# A minibinder against a YokE-like PH domain-containing protein

A tyrosine on a loop of the target, a YokE-like PH domain-containing protein, lay against three strands of a 92-residue minibinder, offering both an aromatic face and a hydrogen-bonding hydroxyl. All structures and effects on binding described here were computed predictions, not measurements.

Target sequence: MPYSLQPEIQSSLAKIDFIQRYKALSEKFSHRENTLENYENEKVIAVFESLGYKARFMKKENFFIVGEVKNKDFYTFRFNISLKYGLVEFIWSARYNGEVRVGNSWDMFVKVLSNGSERLPAVCFHSYDELKEIMKIAFEMYEDFKRELIPIYS

Starting binder: MSLELDVIFLAEDEEMSLRKVRASRRLPDGRREIVSLTVIVRGDDVEFVDVDADLAPDLSDEEVFEELKELIVELAEERGMDVLEFLNYLRE

In silico complex, binder last:
């Protein structure tokens, strides 16, 4: 693998049981027919906000920035989400003192942590209610991830 | 078959950006075939560093890496752009 994850990122992903949780999510939501490709950004944002997360669409980055947490001098966390084609691309990014510590999709985390031995089906959604189910689980994972990293980045 | 390209930013700092370039087409059965490359941009330098062909099961990662990279270069040349200019063009 041409990439490696920073040590604290690898440790935190292991501590929150990331691979098994993502695998369970992928197994439940991998039916690829009739995905909701024609979603409205405002309705997507409403889903994230109904779960307690502020969101905005970033046209230049081609994703939603969701649940941003900033401590001006220490860290920034973002959950970036692309929904193009009705597929949920999960992207976590974190900065510490202006440096990127992690910035990649969940499928890349699986690839690195498994040394290329695992591939998971894409997570798909077919309605805004299904997106809410998916994101409820994903946000629980995000909170656990942040909880592990914030003490390190403080 | 219409081929769609887009770019997703994964991360960036003062020295570099990580981006995912995706190529997508709709198959006759209605499913989407998607392949992607991860790209590191440092100043004017562009490095293609990884490939994902999970949603294109009839293609190997090696075939996708070389074919998509060559396609990006060809499309940039057709527009009179270098690769970085083209990747920024796709961003919009």
């Amino acid at each position: 693998m041409p990439y490696s994850l920073q040590p604290e990122i690898q440790s935190s992903l292991a501590k929150i049981d990331f691979i098994q949780r993502y695998k369970a999510l992928s197994e439940k939501f991998s039916h690829r027919e009739n995905t909701l490709e024609n979603y409205e950004n405002e309705k997507v944002i409403a889903v994230f906000e109904s779960l307690g997360y502020k969101a905005r669409f970033m046209k230049k980055e081609n994703f939603f920035i969701v649940g941003e947490v900033k401590n001006k001098d220490f860290y920034t966390f973002r959950f970036n989400i692309s929904l193009k084609y009705g597929l949920v691309e999960f992207i976590w990014s974190a900065r510490y003192n202006g440096e990127v510590r992690v910035g990649n999709s969940w499928d890349m985390f699986v690839k690195v942590l498994s040394n290329g031995s695992e591939r998971l089906p894409a997570v798909c959604f077919h309605s805004y209610d299904e997106l809410k189910e998916i994101m409820k689980i994903a946000f629980e994972m995000y909170e656990d991830f942040k909880r592990e990293l914030i003490p390190i980045y403080s | 078959m219409s081929l769609e390209l887009d770019v997703i930013f994964l991360a960036e700092d003062e020295e570099m950006s990580l981006r995912k370039v995706r190529a997508s087409r709709r198959l006759p059965d209605g499913r989407r075939e998607i392949v992607s490359l991860t790209v590191i941009v440092r100043g004017d330098d562009v490095e293609f560093v990884d490939v994902d062909a999970d949603l294109a099961p009839d293609l190997s990662d090696e075939e996708v890496f070389e074919e998509l990279k060559e396609l990006i270069v060809e499309l940039a040349e057709e527009r009179g752009m270098d690769v970085l200019e083209f990747l920024n063009y796709l961003r919009e």

That tyrosine, Tyr85, shared the site with nonpolar Ile91 and Met108, acidic Glu37, Glu61, Glu89 and Asp107, and basic Lys84, Lys111 and Arg119. Each variant was made from the parent sequence, meaning the best design up to that point.

## E4V

The computed verdict on E4V was unchanged binding. On the binder's first strand, glutamate and valine alike only grazed target Tyr85, and Glu4 was retained.

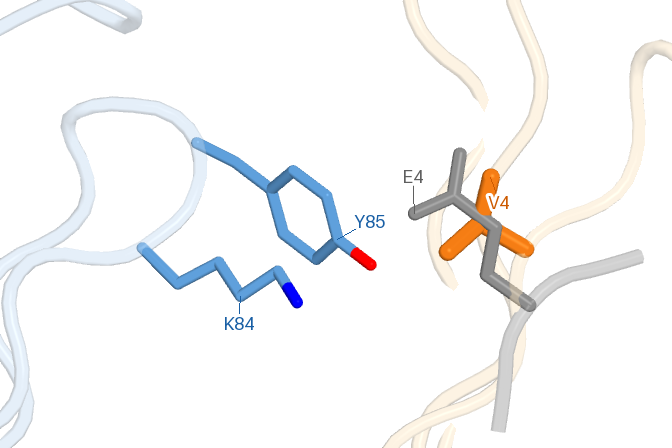
E4V near target Lys84 and Tyr85, with the old side chain gray, the new one orange and target residues blue. Throughout, dashed lines are the polar contacts of just the one model drawn; only those that persist from model to model count as bonds in the text.

## E92K

With E92K, predicted binding stayed put. Neither side chain at the binder's C-terminus made a lasting target contact, and the charge reversal was not kept.

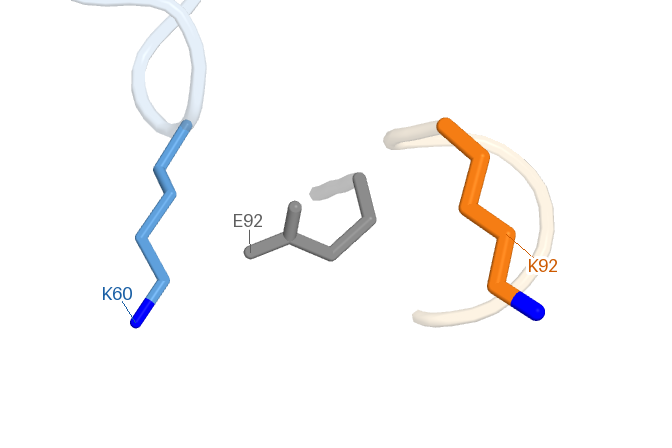
E92K with target Lys60.

## R26K

When the binder took on R26K, its modelled engagement was preserved. Arg26, on the second strand, had formed a salt bridge with target Glu37 that lysine did not maintain. A new backbone hydrogen bond between binder Phe9 and target Glu61 may have compensated. Arginine stayed.

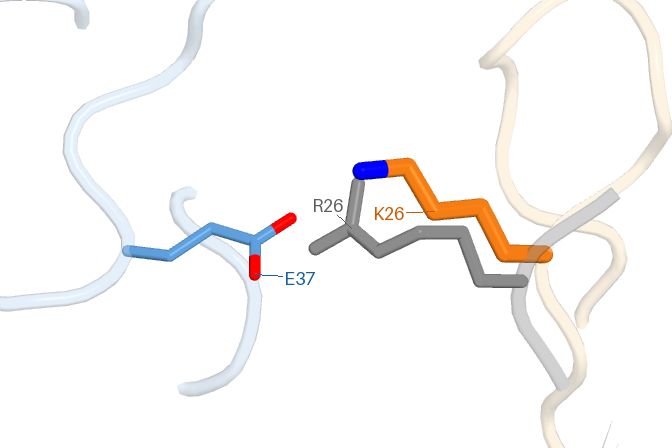
R26K with target Glu37.

## R22H

In silico, R22H left affinity about the same. Second-strand Arg22 had only brushed target Asn62, Ser82 and Lys84, whereas histidine rested against target Tyr85. The new packing brought no clear benefit, and the parent sequence stood.

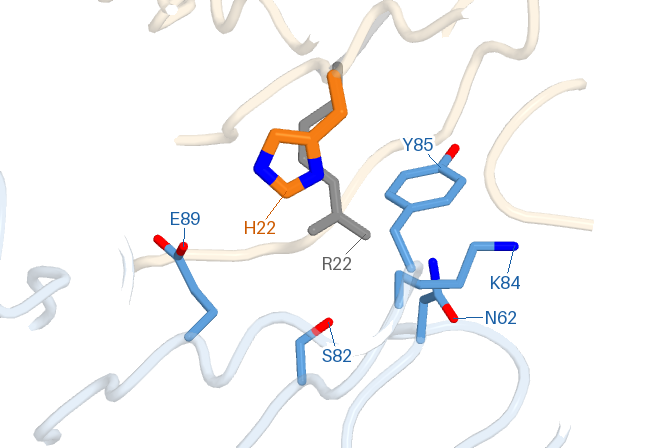
R22H among target Asn62, Ser82, Lys84, Tyr85 and Glu89.

## E12W

On evaluation, E12W was predicted to bind more strongly than the parent sequence. Tryptophan kept this first-strand position's backbone hydrogen bond to target Arg95 and added packing against target Glu61 and Phe63. Along the strand, the backbones of binder Val7 and Phe9 gained hydrogen bonds to target Asn62 and Glu61. Replacing a carboxylate with a nonpolar group near an acidic residue plausibly helped. E12W was carried forward.

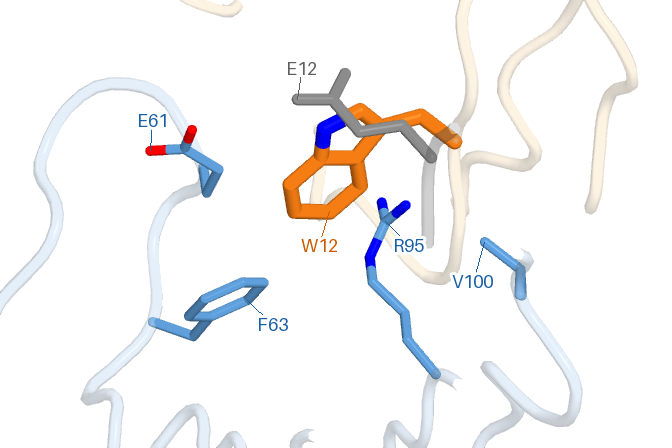
E12W with target Glu61, Phe63, Arg95 and Val100.

## R26N/D52Q/D54W

The modelled affinity of R26N/D52Q/D54W seemed the same as that of the parent sequence. Binder Asn26 lost the bridge to target Glu37, while Gln52 shed both a like-charge approach to target Asp107 and a bridge to target Arg119. Trp54, replacing a loosely engaged loop aspartate, lay against target Glu89 and hydrogen-bonded to Asp107. Gains and losses may have cancelled, and none of the mutations was kept.

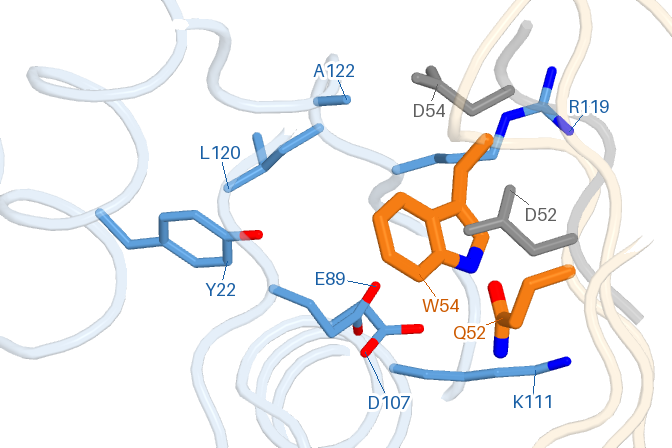
D54W and D52Q with target residues including Glu89, Asp107, Lys111 and Arg119.

## D6N/F9I/R26E

For D6N/F9I/R26E, the predicted verdict was reduced binding. Binder Asn6 gave up the salt bridge to target Lys84, Ile9 lost the packing and backbone bond with target Glu61, and Glu26 could not pair with target Glu37. The decline could not be assigned to any one mutation, and all were dropped.

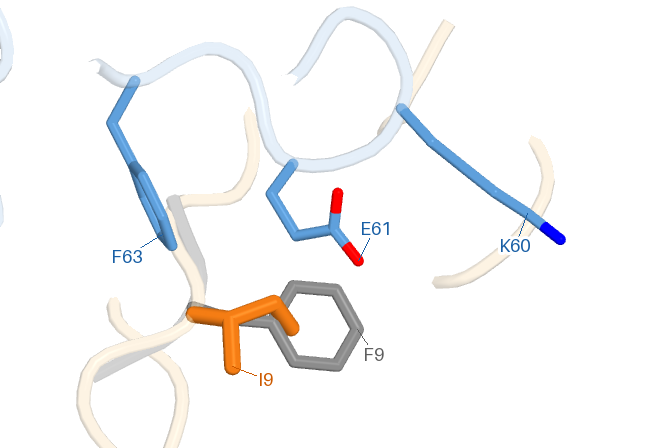
F9I with target Lys60, Glu61 and Phe63.

## L10A

With L10A, predicted binding went down. First-strand Leu10 had leaned on target Ile91, whereas alanine met target Asn104 instead, and neighbouring backbone bonds to the target disappeared. Leucine's hydrophobic reach probably helped seat the strand, and it was retained.

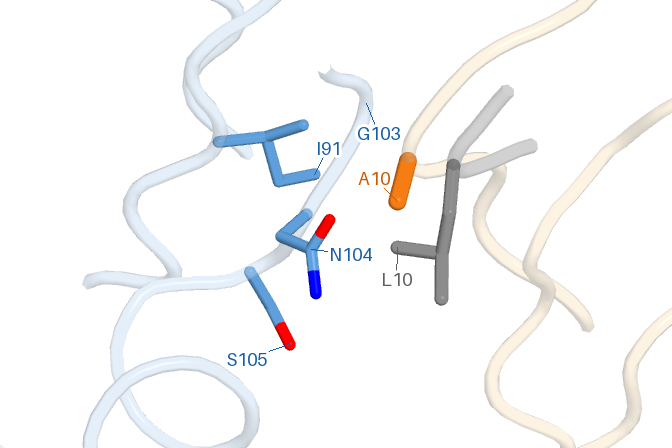
L10A with target Ile91, Gly103, Asn104 and Ser105.

## D6S

Once the binder took on D6S, its engagement was expected to be impaired. Serine still touched target Lys84 but lacked aspartate's salt bridge to it and hydrogen bond to target Asn62. The first strand again lost backbone bonds, suggesting that the carboxylate helped position it. Asp6 stayed.

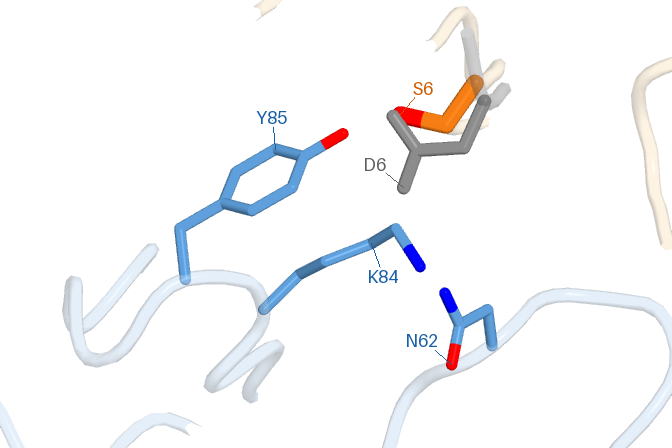
D6S with target Asn62, Lys84 and Tyr85.

## W12L

In silico, W12L did not appreciably alter affinity. Leucine kept the backbone bond to target Arg95 without tryptophan's packing against target Glu61 and Phe63. The earlier gain may therefore have owed more to exchanging glutamate for a nonpolar residue than to the indole ring itself. Trp12 remained.

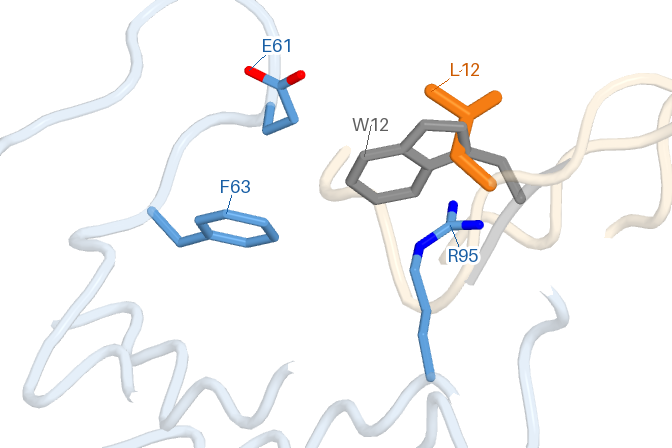
W12L with target Glu61, Phe63 and Arg95.

## L55P

When evaluated, L55P was predicted to bind more tightly than the parent sequence. The loop leucine had touched target Arg32, yet proline made no persistent contact, so its own interactions did not explain the gain. Proline restricts the backbone and may have acted indirectly: binder Arg31 and Arg32 both gained contacts with target Arg32, and binder Glu4 settled against target Tyr85. L55P was carried forward.

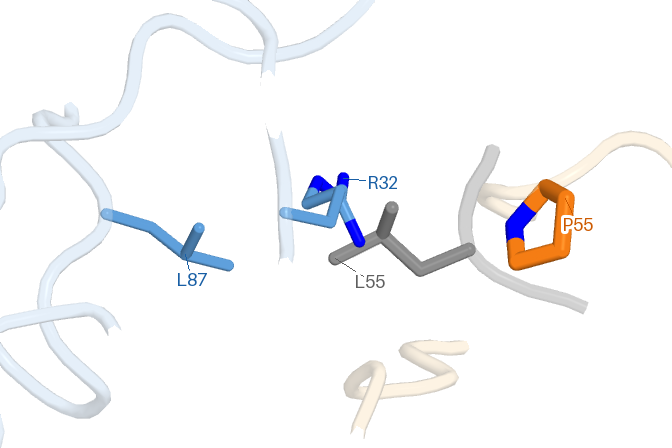
L55P with target Arg32 and Leu87.

## F9L

The computed affinity of F9L appeared lower than that of the parent sequence. Leucine still contacted target Glu61 but lost the backbone hydrogen bond to it, while binder Trp12 lost its packing and Asp6 its salt bridge. In this background the aromatic ring apparently supported the first strand's alignment, and the variant was set aside.

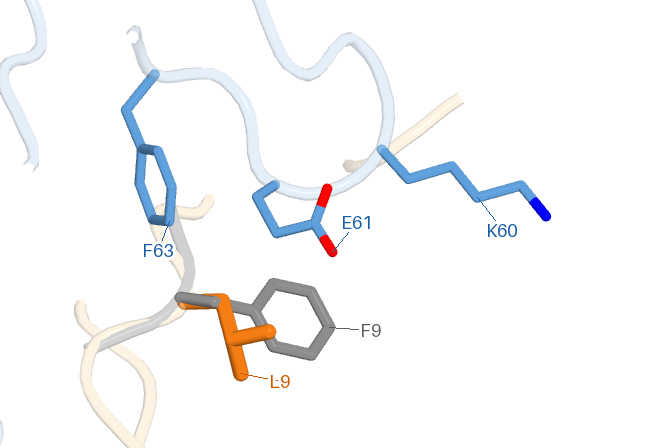
F9L with target Lys60, Glu61 and Phe63.

## S60T

The modelled verdict on S60T was unchanged binding. Neither hydroxyl side chain in this binder loop engaged the target consistently, and Ser60 was kept.

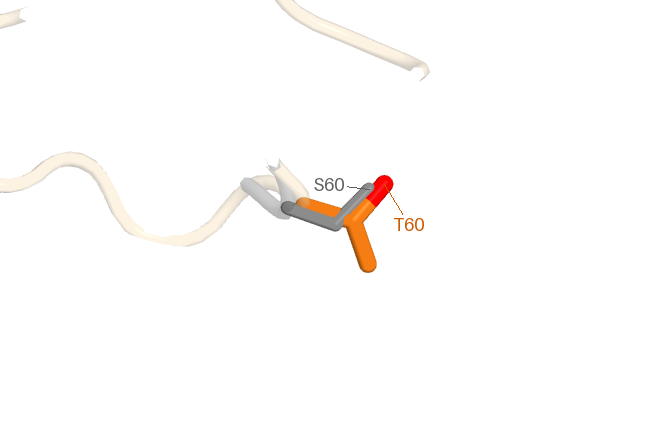
S60T, with no target residue near enough to be drawn.

## F9L/T38H/D52T

With F9L/T38H/D52T, predicted binding went up. On the third strand, Thr38 had scarcely reached target Met108, whereas histidine packed against it and hydrogen-bonded to target Asn104. On the fourth, Thr52 surrendered aspartate's bridge to target Arg119 but replaced a like-charge encounter with target Asp107 by a hydrogen bond, and also touched Met108.

Binder Leu9 lost the backbone bond to target Glu61. Since F9L alone had been unfavorable, the benefit probably came from T38H, D52T or both, though neither was isolated. All three were carried forward.

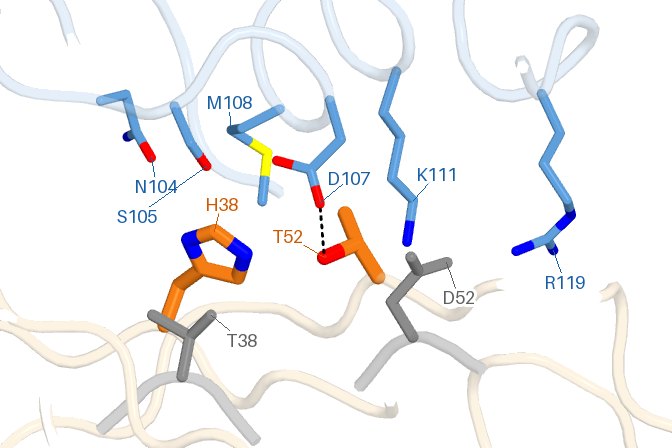
D52T and T38H with target residues including Asn104, Asp107, Met108 and Arg119.

## S24L/V51W/T52S

When the binder took on S24L/V51W/T52S, its predicted engagement was impaired. Second-strand Leu24 still lay against target Tyr85 but lacked serine's hydrogen bond. Binder Ser52 kept the bond to target Asp107 but, without threonine's methyl group, lost the packing against Asp107 and Met108. Binder Trp51 retained the backbone bond to target Lys111 and added contact with target Arg119. The effects could not be separated, and none was adopted.

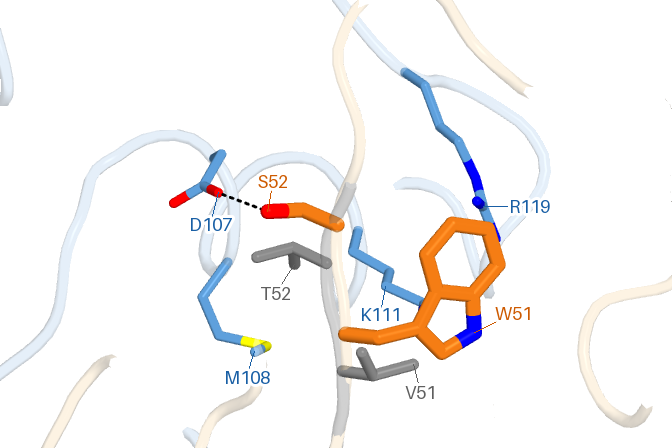
T52S and V51W with target Asp107, Met108, Lys111 and Arg119.

## R26S

In silico, R26S lowered affinity. Serine lost the bridge to target Glu37, and binder Ala11 and Asp13 lost contacts with target Val100. Earlier variants had given up that bridge without evident cost, so its loss alone was an incomplete explanation, and the background or the particular replacement may have mattered. Arg26 was retained.

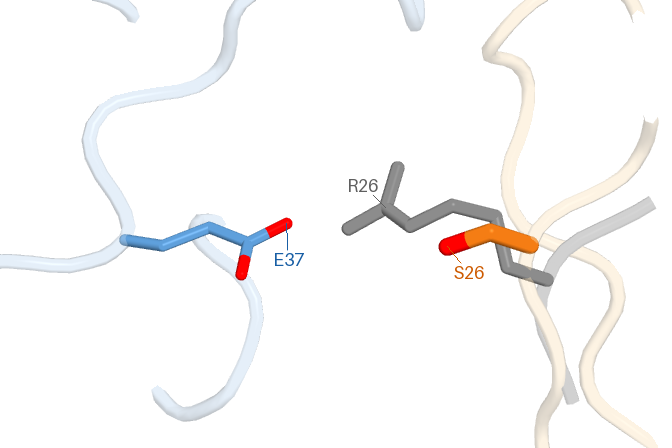
R26S with target Glu37.

## P57V

On evaluation, P57V was predicted to bind more strongly than the parent sequence. The loop proline had only skimmed target Arg119, whereas valine made a backbone hydrogen bond to it. Replacing proline frees the backbone and restores an amide hydrogen, either of which could have enabled that bond. P57V was kept.

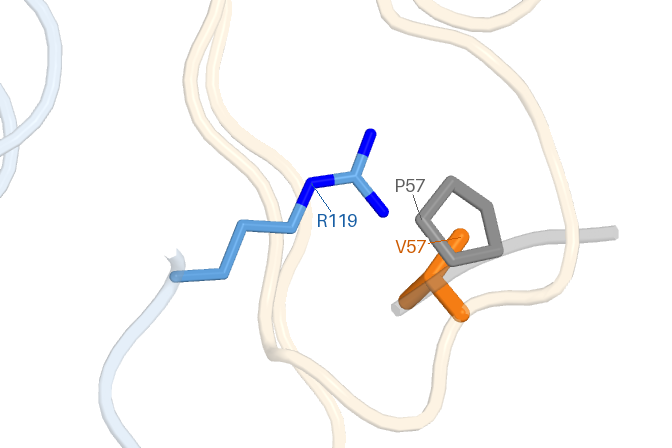
P57V with target Arg119.

## F9L/W12, T38H, D52T and the loop: the assembled design

The best design overall carried F9L/E12W/T38H/D52T/L55P/P57V. It was predicted to bind far better than the starting binder, through a confidently modelled interface.

Final binder: MSLELDVILLAWDEEMSLRKVRASRRLPDGRREIVSLHVIVRGDDVEFVDVTADPAVDLSDEEVFEELKELIVELAEERGMDVLEFLNYLRE

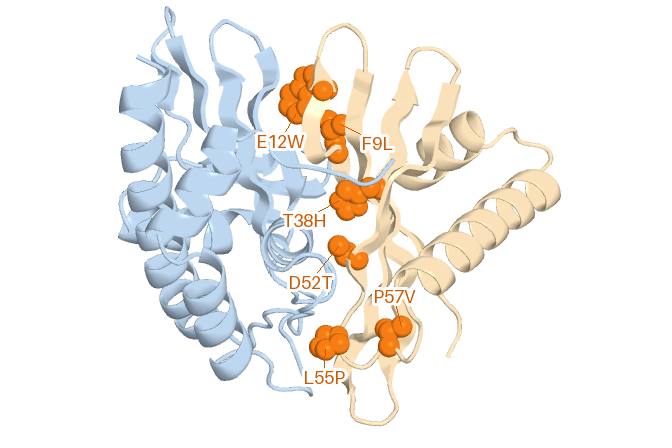
The final complex, with the target pale blue, the binder pale orange and side chains that differ from the start as orange spheres.

## What the predictions favored

Along the binder's first strand, the predictions favored aspartate at position 6 for target Lys84, leucine's bulk at 10 for target Ile91, and a nonpolar residue over glutamate at 12. Phenylalanine was preferred at 9 in the isolated comparison, although leucine survived in combination.

Around target Asn104, Asp107 and Met108, they favored side chains able both to pack and to hydrogen-bond, as binder His38 and Thr52 did together. In the following loop, proline was preferred at 55 and valine at 57, both ultimately contacting target Arg119. Complementary charges completed the modelled interface: binder Lys20 and Arg22 met target Glu89, binder Arg26 met target Glu37, and binder Asp50 and Asp61 met target Lys111.

The changes to avoid were serine at binder position 6 or 26, alanine at 10, and the combinations D6N/F9I/R26E and S24L/V51W/T52S. The mutations tried at peripheral positions 4, 60 and 92 offered no predicted advantage.